Designing a minibinder against a fungal membrane protein

The target is an integral membrane protein from the fungal order Mytilinidiales, and the sequence used here may be just one domain of it.

Target sequence: MAAPNKILLSAAALHTLLSAAHTASGLTMFKDPAFARLPAILTKRVQAGWFEGSVFFAMLGLINYRWAHSGLADSTELGVAGLISLVCFGAGGWYAKSGDKAGGVLLTFAGLLQGVGVRSVL

The site is a mostly helical surface running from target D74 to L122. It mixes greasy side chains with small glycines and alanines, with K97 and K101 toward one end and R119 toward the other. The binder has 81 residues and meets it with two helices.

Starting binder: DEREETKKLLRKISPFINFFIFVLKVVIRTIERSLARLERNGGNPTDRRKIAFDKLLLILMRAELAIFEELAEEIEEQLNQ

Backbone model:
């Protein structure tokens, strides 16, 4: 078995860590009593969106892991890689502008690892 | 006191933000060089895919660099107040 791409393995590890951190953050954040003052449907929508984000990071971990071992199969997977870059840099920039400097750096770094790794196996 | 706590945090993170900006610039420059080579030599389908992806990355990373440069300027302004 050929040695896997180390940059994409690092990206997979980071996205998996982000999934766990995002989940833990949500479990803490939703304990804030401010959510009791919202209509229940709004709270449920925010919760669903938040934990869908956690699943998204888990999916990124899995696909970067596969790409580390096999490269990208076709143009469809290149499109997925482009969408991942859009999300990582977009969310990274959004957090940085909103004052969440740690979130901004982490997501931008995830985008860097993923982007550079994908380029290296094209 | 709250303001001074904020300044202490900003002093700690400012070098990391500036180093991160440097990393962004280095990666951007590397992709620019790669793109120039590919466009001189390109024409096959594999090179076209690499060119398209490099162009997307450059658009996104240049926007990101601008955001982080603004952040670094804001930090510097707060530290000088």

All structures and binding outcomes here are computed, with nothing measured. Each mutant is made from the incumbent, the best design so far, and compared with it.

1. Q: What do T30L on binder helix 1 and L56F on helix 2 do?

A: Predicted affinity increases, and both mutations are kept. Position 30 makes no stable contact before or after, while F56 lies against target G82 as the leucine did. Glycine leaves room that a broad ring may cover better, but either mutation could be responsible.

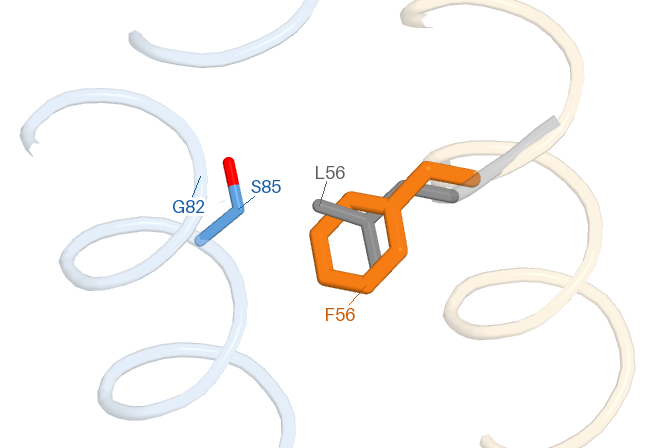
L56F beside target G82 and S85, with the old side chain in gray, the new one in orange and target residues in blue. The close-ups each come from a single predicted structure, whose polar contacts are dashed; only those that persist from model to model count as bonds in the text.

2. Q: How do I31F and S34L, both on helix 1, fare?

A: This mutant scores above the incumbent and replaces it. I31 had no lasting hold on the target, whereas F31 reaches target V116 and R119. L34 trades serine's hydrogen bond to R119 for nonpolar contact. Arginine has a greasy stem beneath its charged tip, which plausibly suits both new side chains.

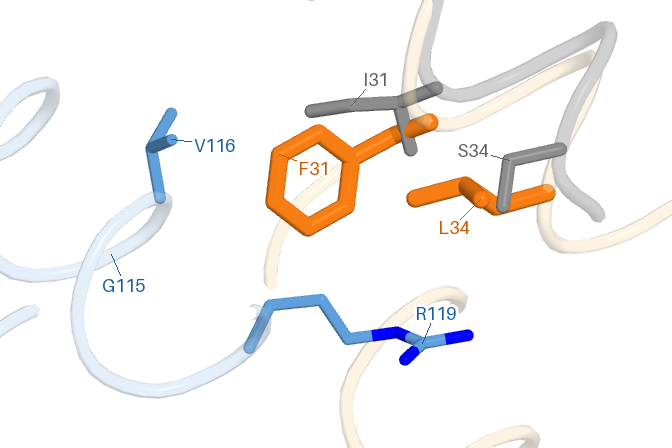
I31F and S34L with target G115, V116 and R119.

3. Q: What happens with I17A on helix 1 and F68A on helix 2?

A: Predicted affinity falls sharply. I17 only grazed target V105, but F68 covered target A96, G104, V105 and T108, and neither alanine holds a contact. Losing the ring is the likelier cause, since a methyl group cannot fill that space.

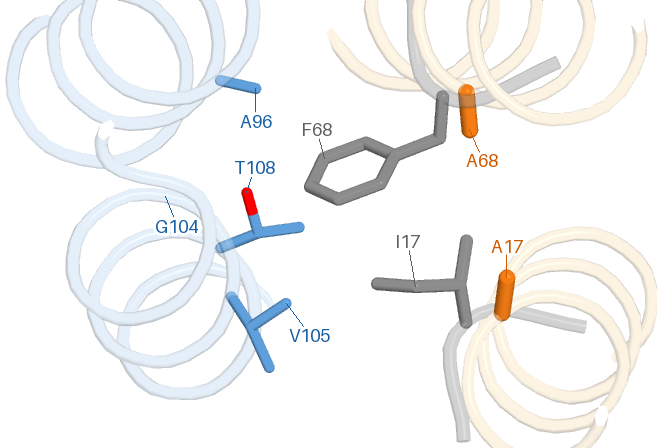
F68A and I17A with target A96, G104, V105 and T108.

4. Q: What about L34I, F53Y and E64L together?

A: The mutant scores far below the incumbent. I34 largely withdraws from target R119. On helix 2, Y53 keeps the phenylalanine's contacts and adds a hydrogen bond to the target G115 backbone. L64 still meets target F89 and T108 but cannot make glutamate's hydrogen bonds to T108 and the G93 backbone. Any of these mutations could contribute.

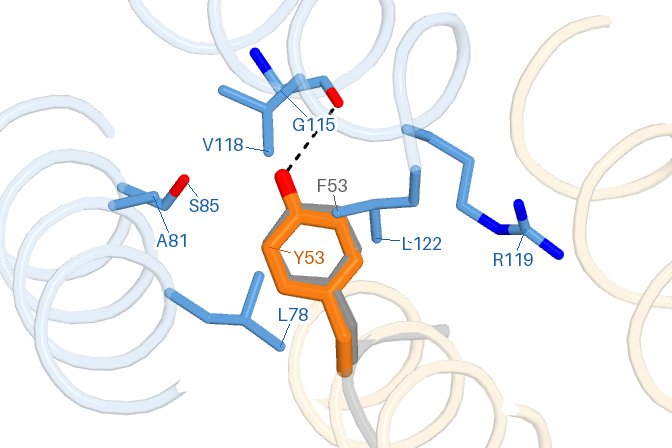
F53Y among target L78, A81, S85, G115, V118, R119 and L122.

5. Q: Where do L38A on helix 1 and R49K and L57Q on helix 2 lead?

A: Predicted affinity is higher, and all three carry forward. Position 38 still just brushes target R119, and K49 touches target L78 as arginine did. The clearest change is at 57, where leucine rested on target G115 and glutamine now hydrogen-bonds to target S85 and leans on F89. Pairing an amide with a hydroxyl may help, as may new contacts from binder F31 and F53 to G115.

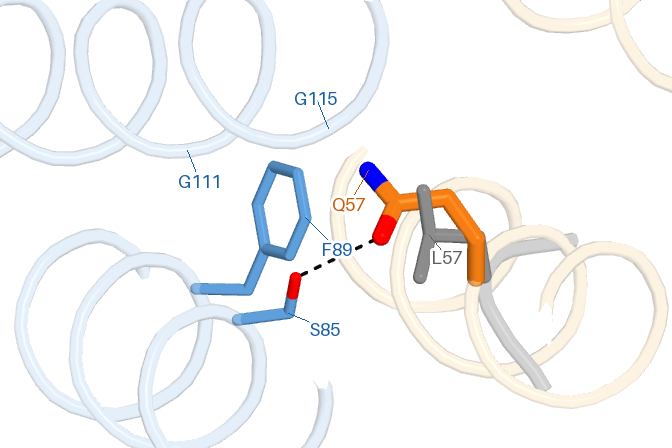
L57Q with target S85, F89, G111 and G115.

6. Q: And A38Q with E64A?

A: Predicted affinity decreases. Q38 gains a hydrogen bond to target R119, but A64 loses those to target G93 and T108 and hardly reaches F89. Binder F53 also slips off target G115 and L122. The new bond does not appear to offset this general loosening.

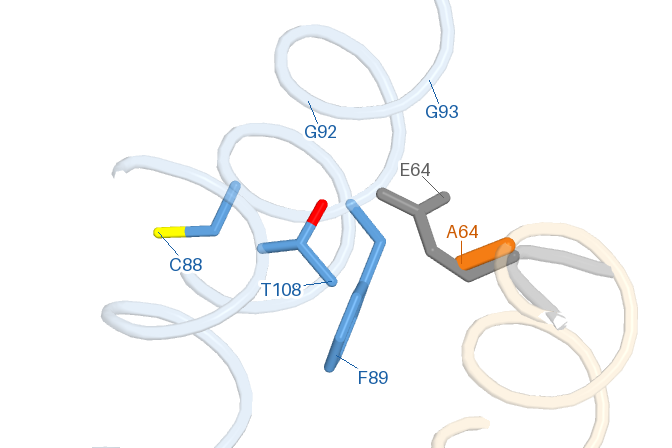
E64A with target C88, F89, G92, G93 and T108.

7. Q: How does the design respond to L34Q and F53I?

A: Predicted affinity is much lower, and the binder can no longer be placed reliably. In the incumbent, L34 rests on target R119, and F53 sits among target L78, A81, G115, V118, R119 and L122. A smaller, branched isoleucine may fill that pocket poorly, and glutamine is less greasy than leucine, but there are no trustworthy contacts to check.

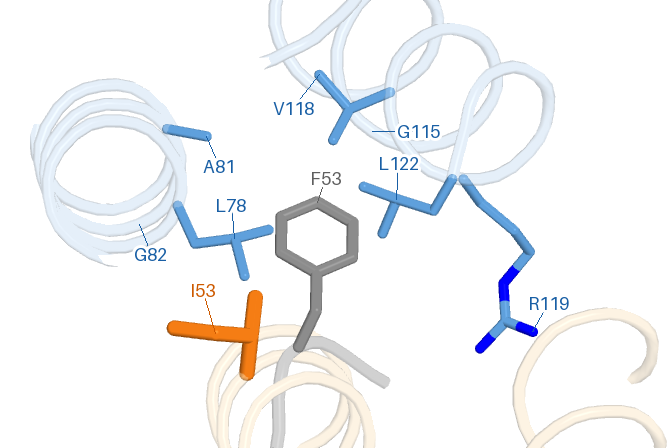
F53I with target L78, A81, G82, G115, V118, R119 and L122.

8. Q: What comes of F20I and F31S on helix 1?

A: Predicted affinity is about the same, so the incumbent stays. I20 keeps target V105, T108 and F109 but loses L112, while S31 gives up target G115, V116 and R119. Binder F19 and V23 pick up F109 and L112, which may compensate. Neither ring seems indispensable.

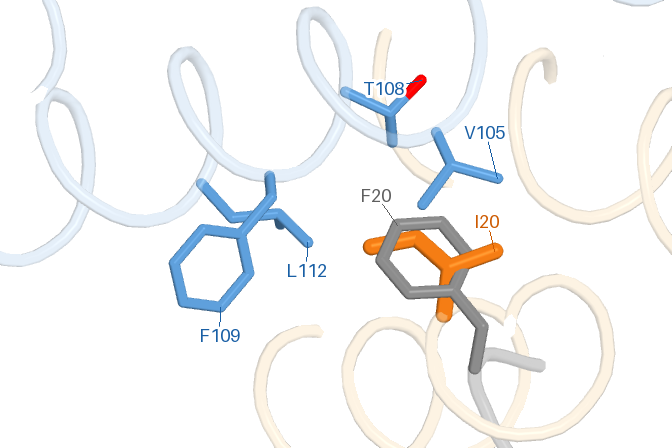
F20I with target V105, T108, F109 and L112.

9. Q: What is the effect of V27Y on helix 1 and F53W on helix 2?

A: The mutant scores roughly level with the incumbent and is not kept. Y27 adds target V116 to valine's contact with L112. W53 retains the whole pocket, reaches target G82 and hydrogen-bonds to the G115 backbone. The pocket apparently accepts a larger ring, though the added contacts bring no net gain.

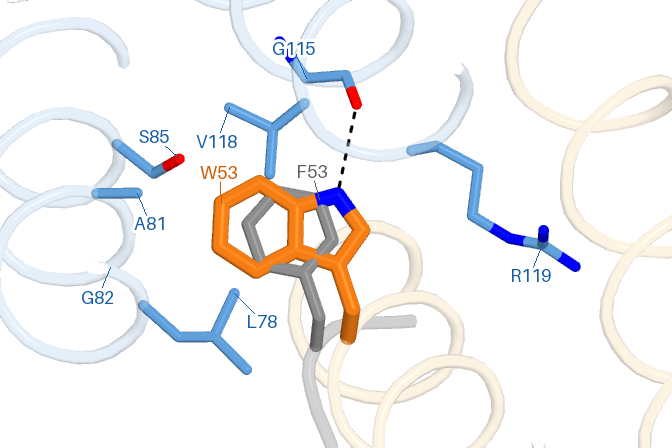
F53W with target L78, A81, G82, S85, G115, V118 and R119.

10. Q: How do K50Q, Q57M and E64S, all on helix 2, compare?

A: Predicted affinity hardly moves, and the incumbent stands. Q50 removes a positive charge beside target R119 and hydrogen-bonds to the target L122 backbone. M57 exchanges the bond to target S85 for contact with G115. S64 loses glutamate's hydrogen bonds and only skims target F89 and T108. Gains may be cancelling losses, but those bonds are evidently not required in every setting.

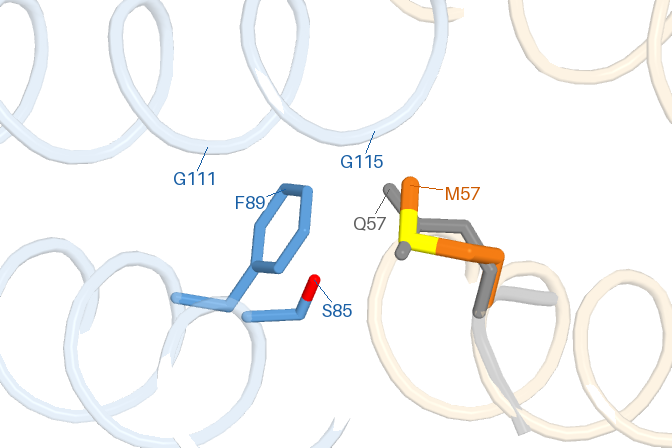
Q57M with target S85, F89, G111 and G115.

11. Q: What follows from F16Y on helix 1 and I67Y on helix 2?

A: Predicted affinity is lower. F16 touched target V105, and Y16 no longer does. Y67 stays against target G93 but lets go of K97. These spots may prefer purely nonpolar side chains, though the tyrosines are not tested separately.

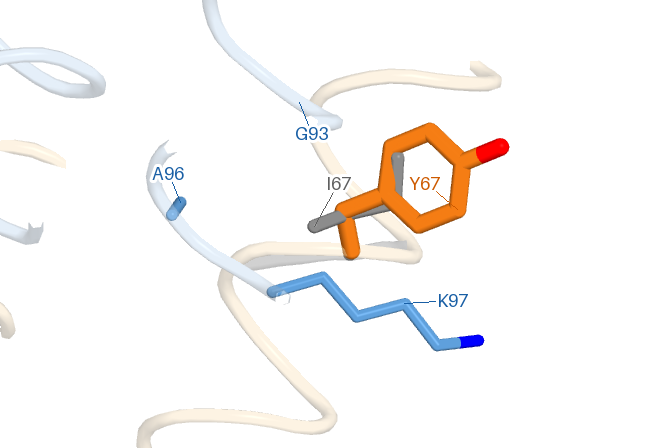
I67Y with target G93, A96 and K97.

12. Q: What about Q57N and L71I on helix 2?

A: The mutant scores about even with the incumbent, which remains. The shorter N57 keeps the hydrogen bond to target S85 but no longer reaches F89. I71 holds target K101 and adds A96. Both swaps preserve the side chain's chemistry, which may be why they are tolerated.

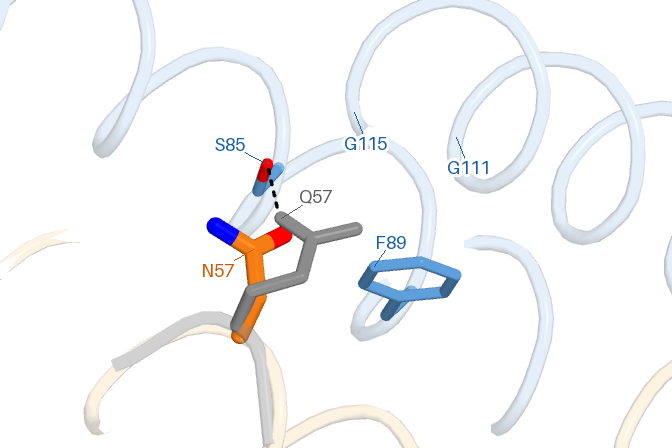
Q57N with target S85, F89, G111 and G115.

13. Q: What do K49N, F53L and E64Y do to the design?

A: Predicted affinity drops steeply, and the modelled complex is too uncertain to read. The mutations alter the lysine against target L78, the ring in the neighboring pocket, and the glutamate bonded to target G93 and T108. As in mutant 7, position 53 loses its aromatic ring, which is suggestive, but tyrosine at 64 could also be too bulky.

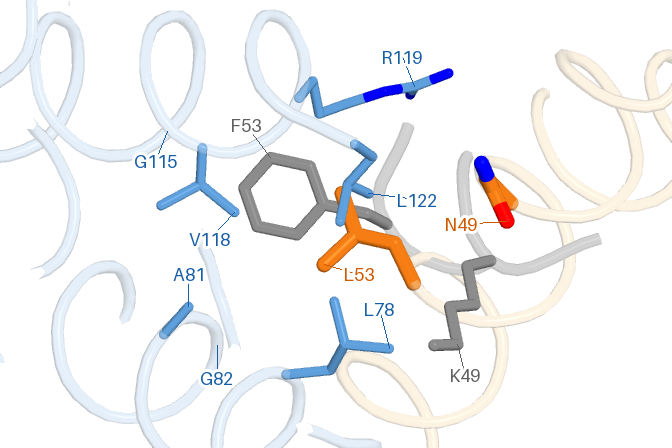
F53L and K49N with target L78, A81, G82, G115, V118, R119 and L122.

14. Q: How do F20G and F68Y turn out?

A: This mutant scores below the incumbent. G20 abandons target V105, T108, F109 and L112. Y68 loses target A96 but hydrogen-bonds to T108 and the G104 backbone. Since isoleucine was tolerated at 20, a reasonable reading is that this position needs some hydrophobic bulk. Glycine may also weaken the helix, and the tyrosine's own effect is unknown.

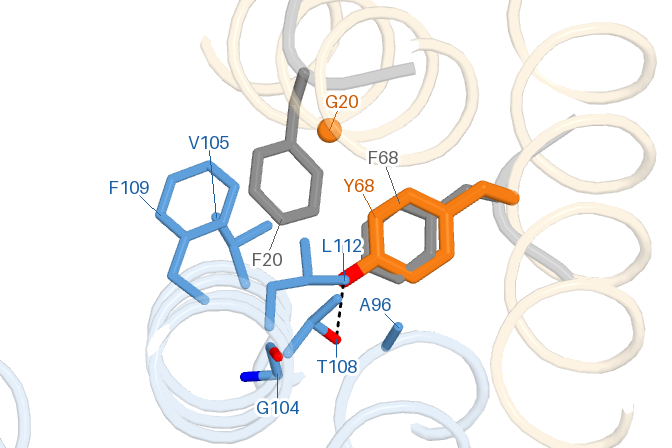
F68Y and F20G with target A96, G104, V105, T108, F109 and L112.

15. Q: What happens with I13E and L24I on helix 1?

A: Predicted affinity increases, making this the new incumbent. E13 keeps isoleucine's contact with target K101 and adds a salt bridge. I24 only brushes target T108 and L112, where leucine sat against L112. The charge pair is the more natural explanation, although it is not tested alone.

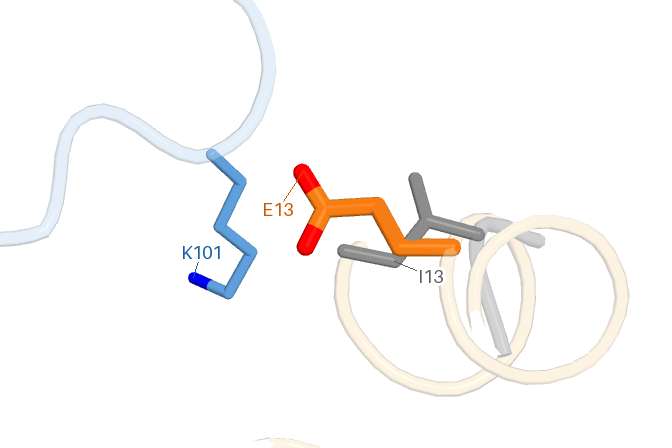
I13E beside target K101.

16. Q: Where do F31L, Q57L and E64K take the design?

A: Predicted affinity is far lower, with no dependable binding arrangement. F31 had covered target G115, V116 and R119, and Q57 had hydrogen-bonded to target S85 and the G111 backbone. Yet serine at 31 and leucine at 57 both appear in well-modelled complexes. Suspicion therefore falls on K64, which reverses the charge beside target F89, G93 and T108, though this remains an inference.

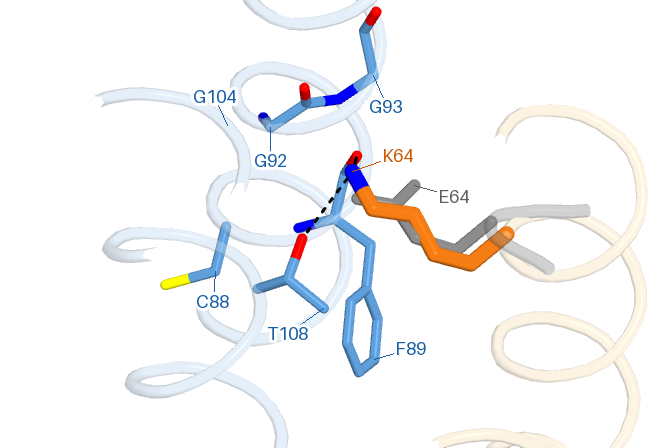
E64K with target C88, F89, G92, G93, G104 and T108.

The best design overall is mutant 15, carrying I13E, L24I, T30L, I31F, S34L, L38A, R49K, L56F and L57Q. Its predicted affinity is far higher than the starting binder's, and its interface is modelled with confidence.

Final binder: DEREETKKLLRKESPFINFFIFVIKVVIRLFERLLARAERNGGNPTDRKKIAFDKFQLILMRAELAIFEELAEEIEEQLNQ

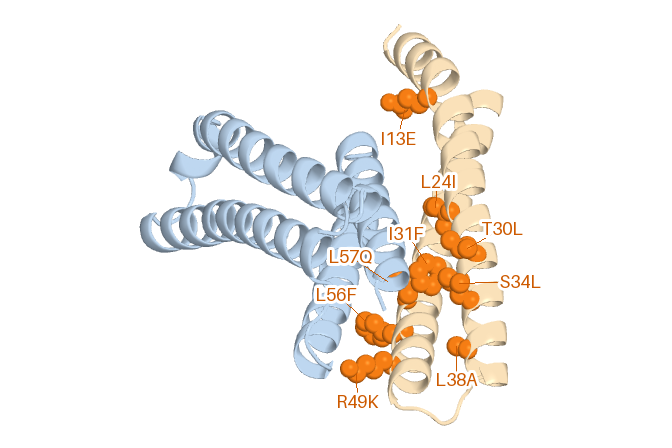
The final complex, with the target in pale blue, the binder in pale orange and side chains that differ from the start as orange spheres.

So what does this target want? Mutations always came in groups, so the lessons are provisional. The predictions favor an aromatic ring at binder 53, phenylalanine or tryptophan, in the pocket between target L78 and R119, and phenylalanine at 68 over target G104 and V105. They also favor hydrophobic bulk at 20 against target F109, with binder L60 and M61, never varied, flanking target F89. Binder F31 and L34 suit the stem of target R119, although F31 appears replaceable.

Among polar residues, the predictions favor glutamate at binder 13 opposite target K101, an amide at 57 near target S85, with methionine tolerated, and glutamate at 64, with serine tolerated in one combination. Binder D54, also never varied, forms a salt bridge with target R119.

The predicted losses argue against stripping binder positions 20 or 68 to tiny residues, aliphatic side chains at 53, tyrosines at 16 and 67 together, and leucine, tyrosine, lysine or alanine at 64. They also caution against trusting an extra hydrogen bond, since several mutants gain one and still score below the incumbent.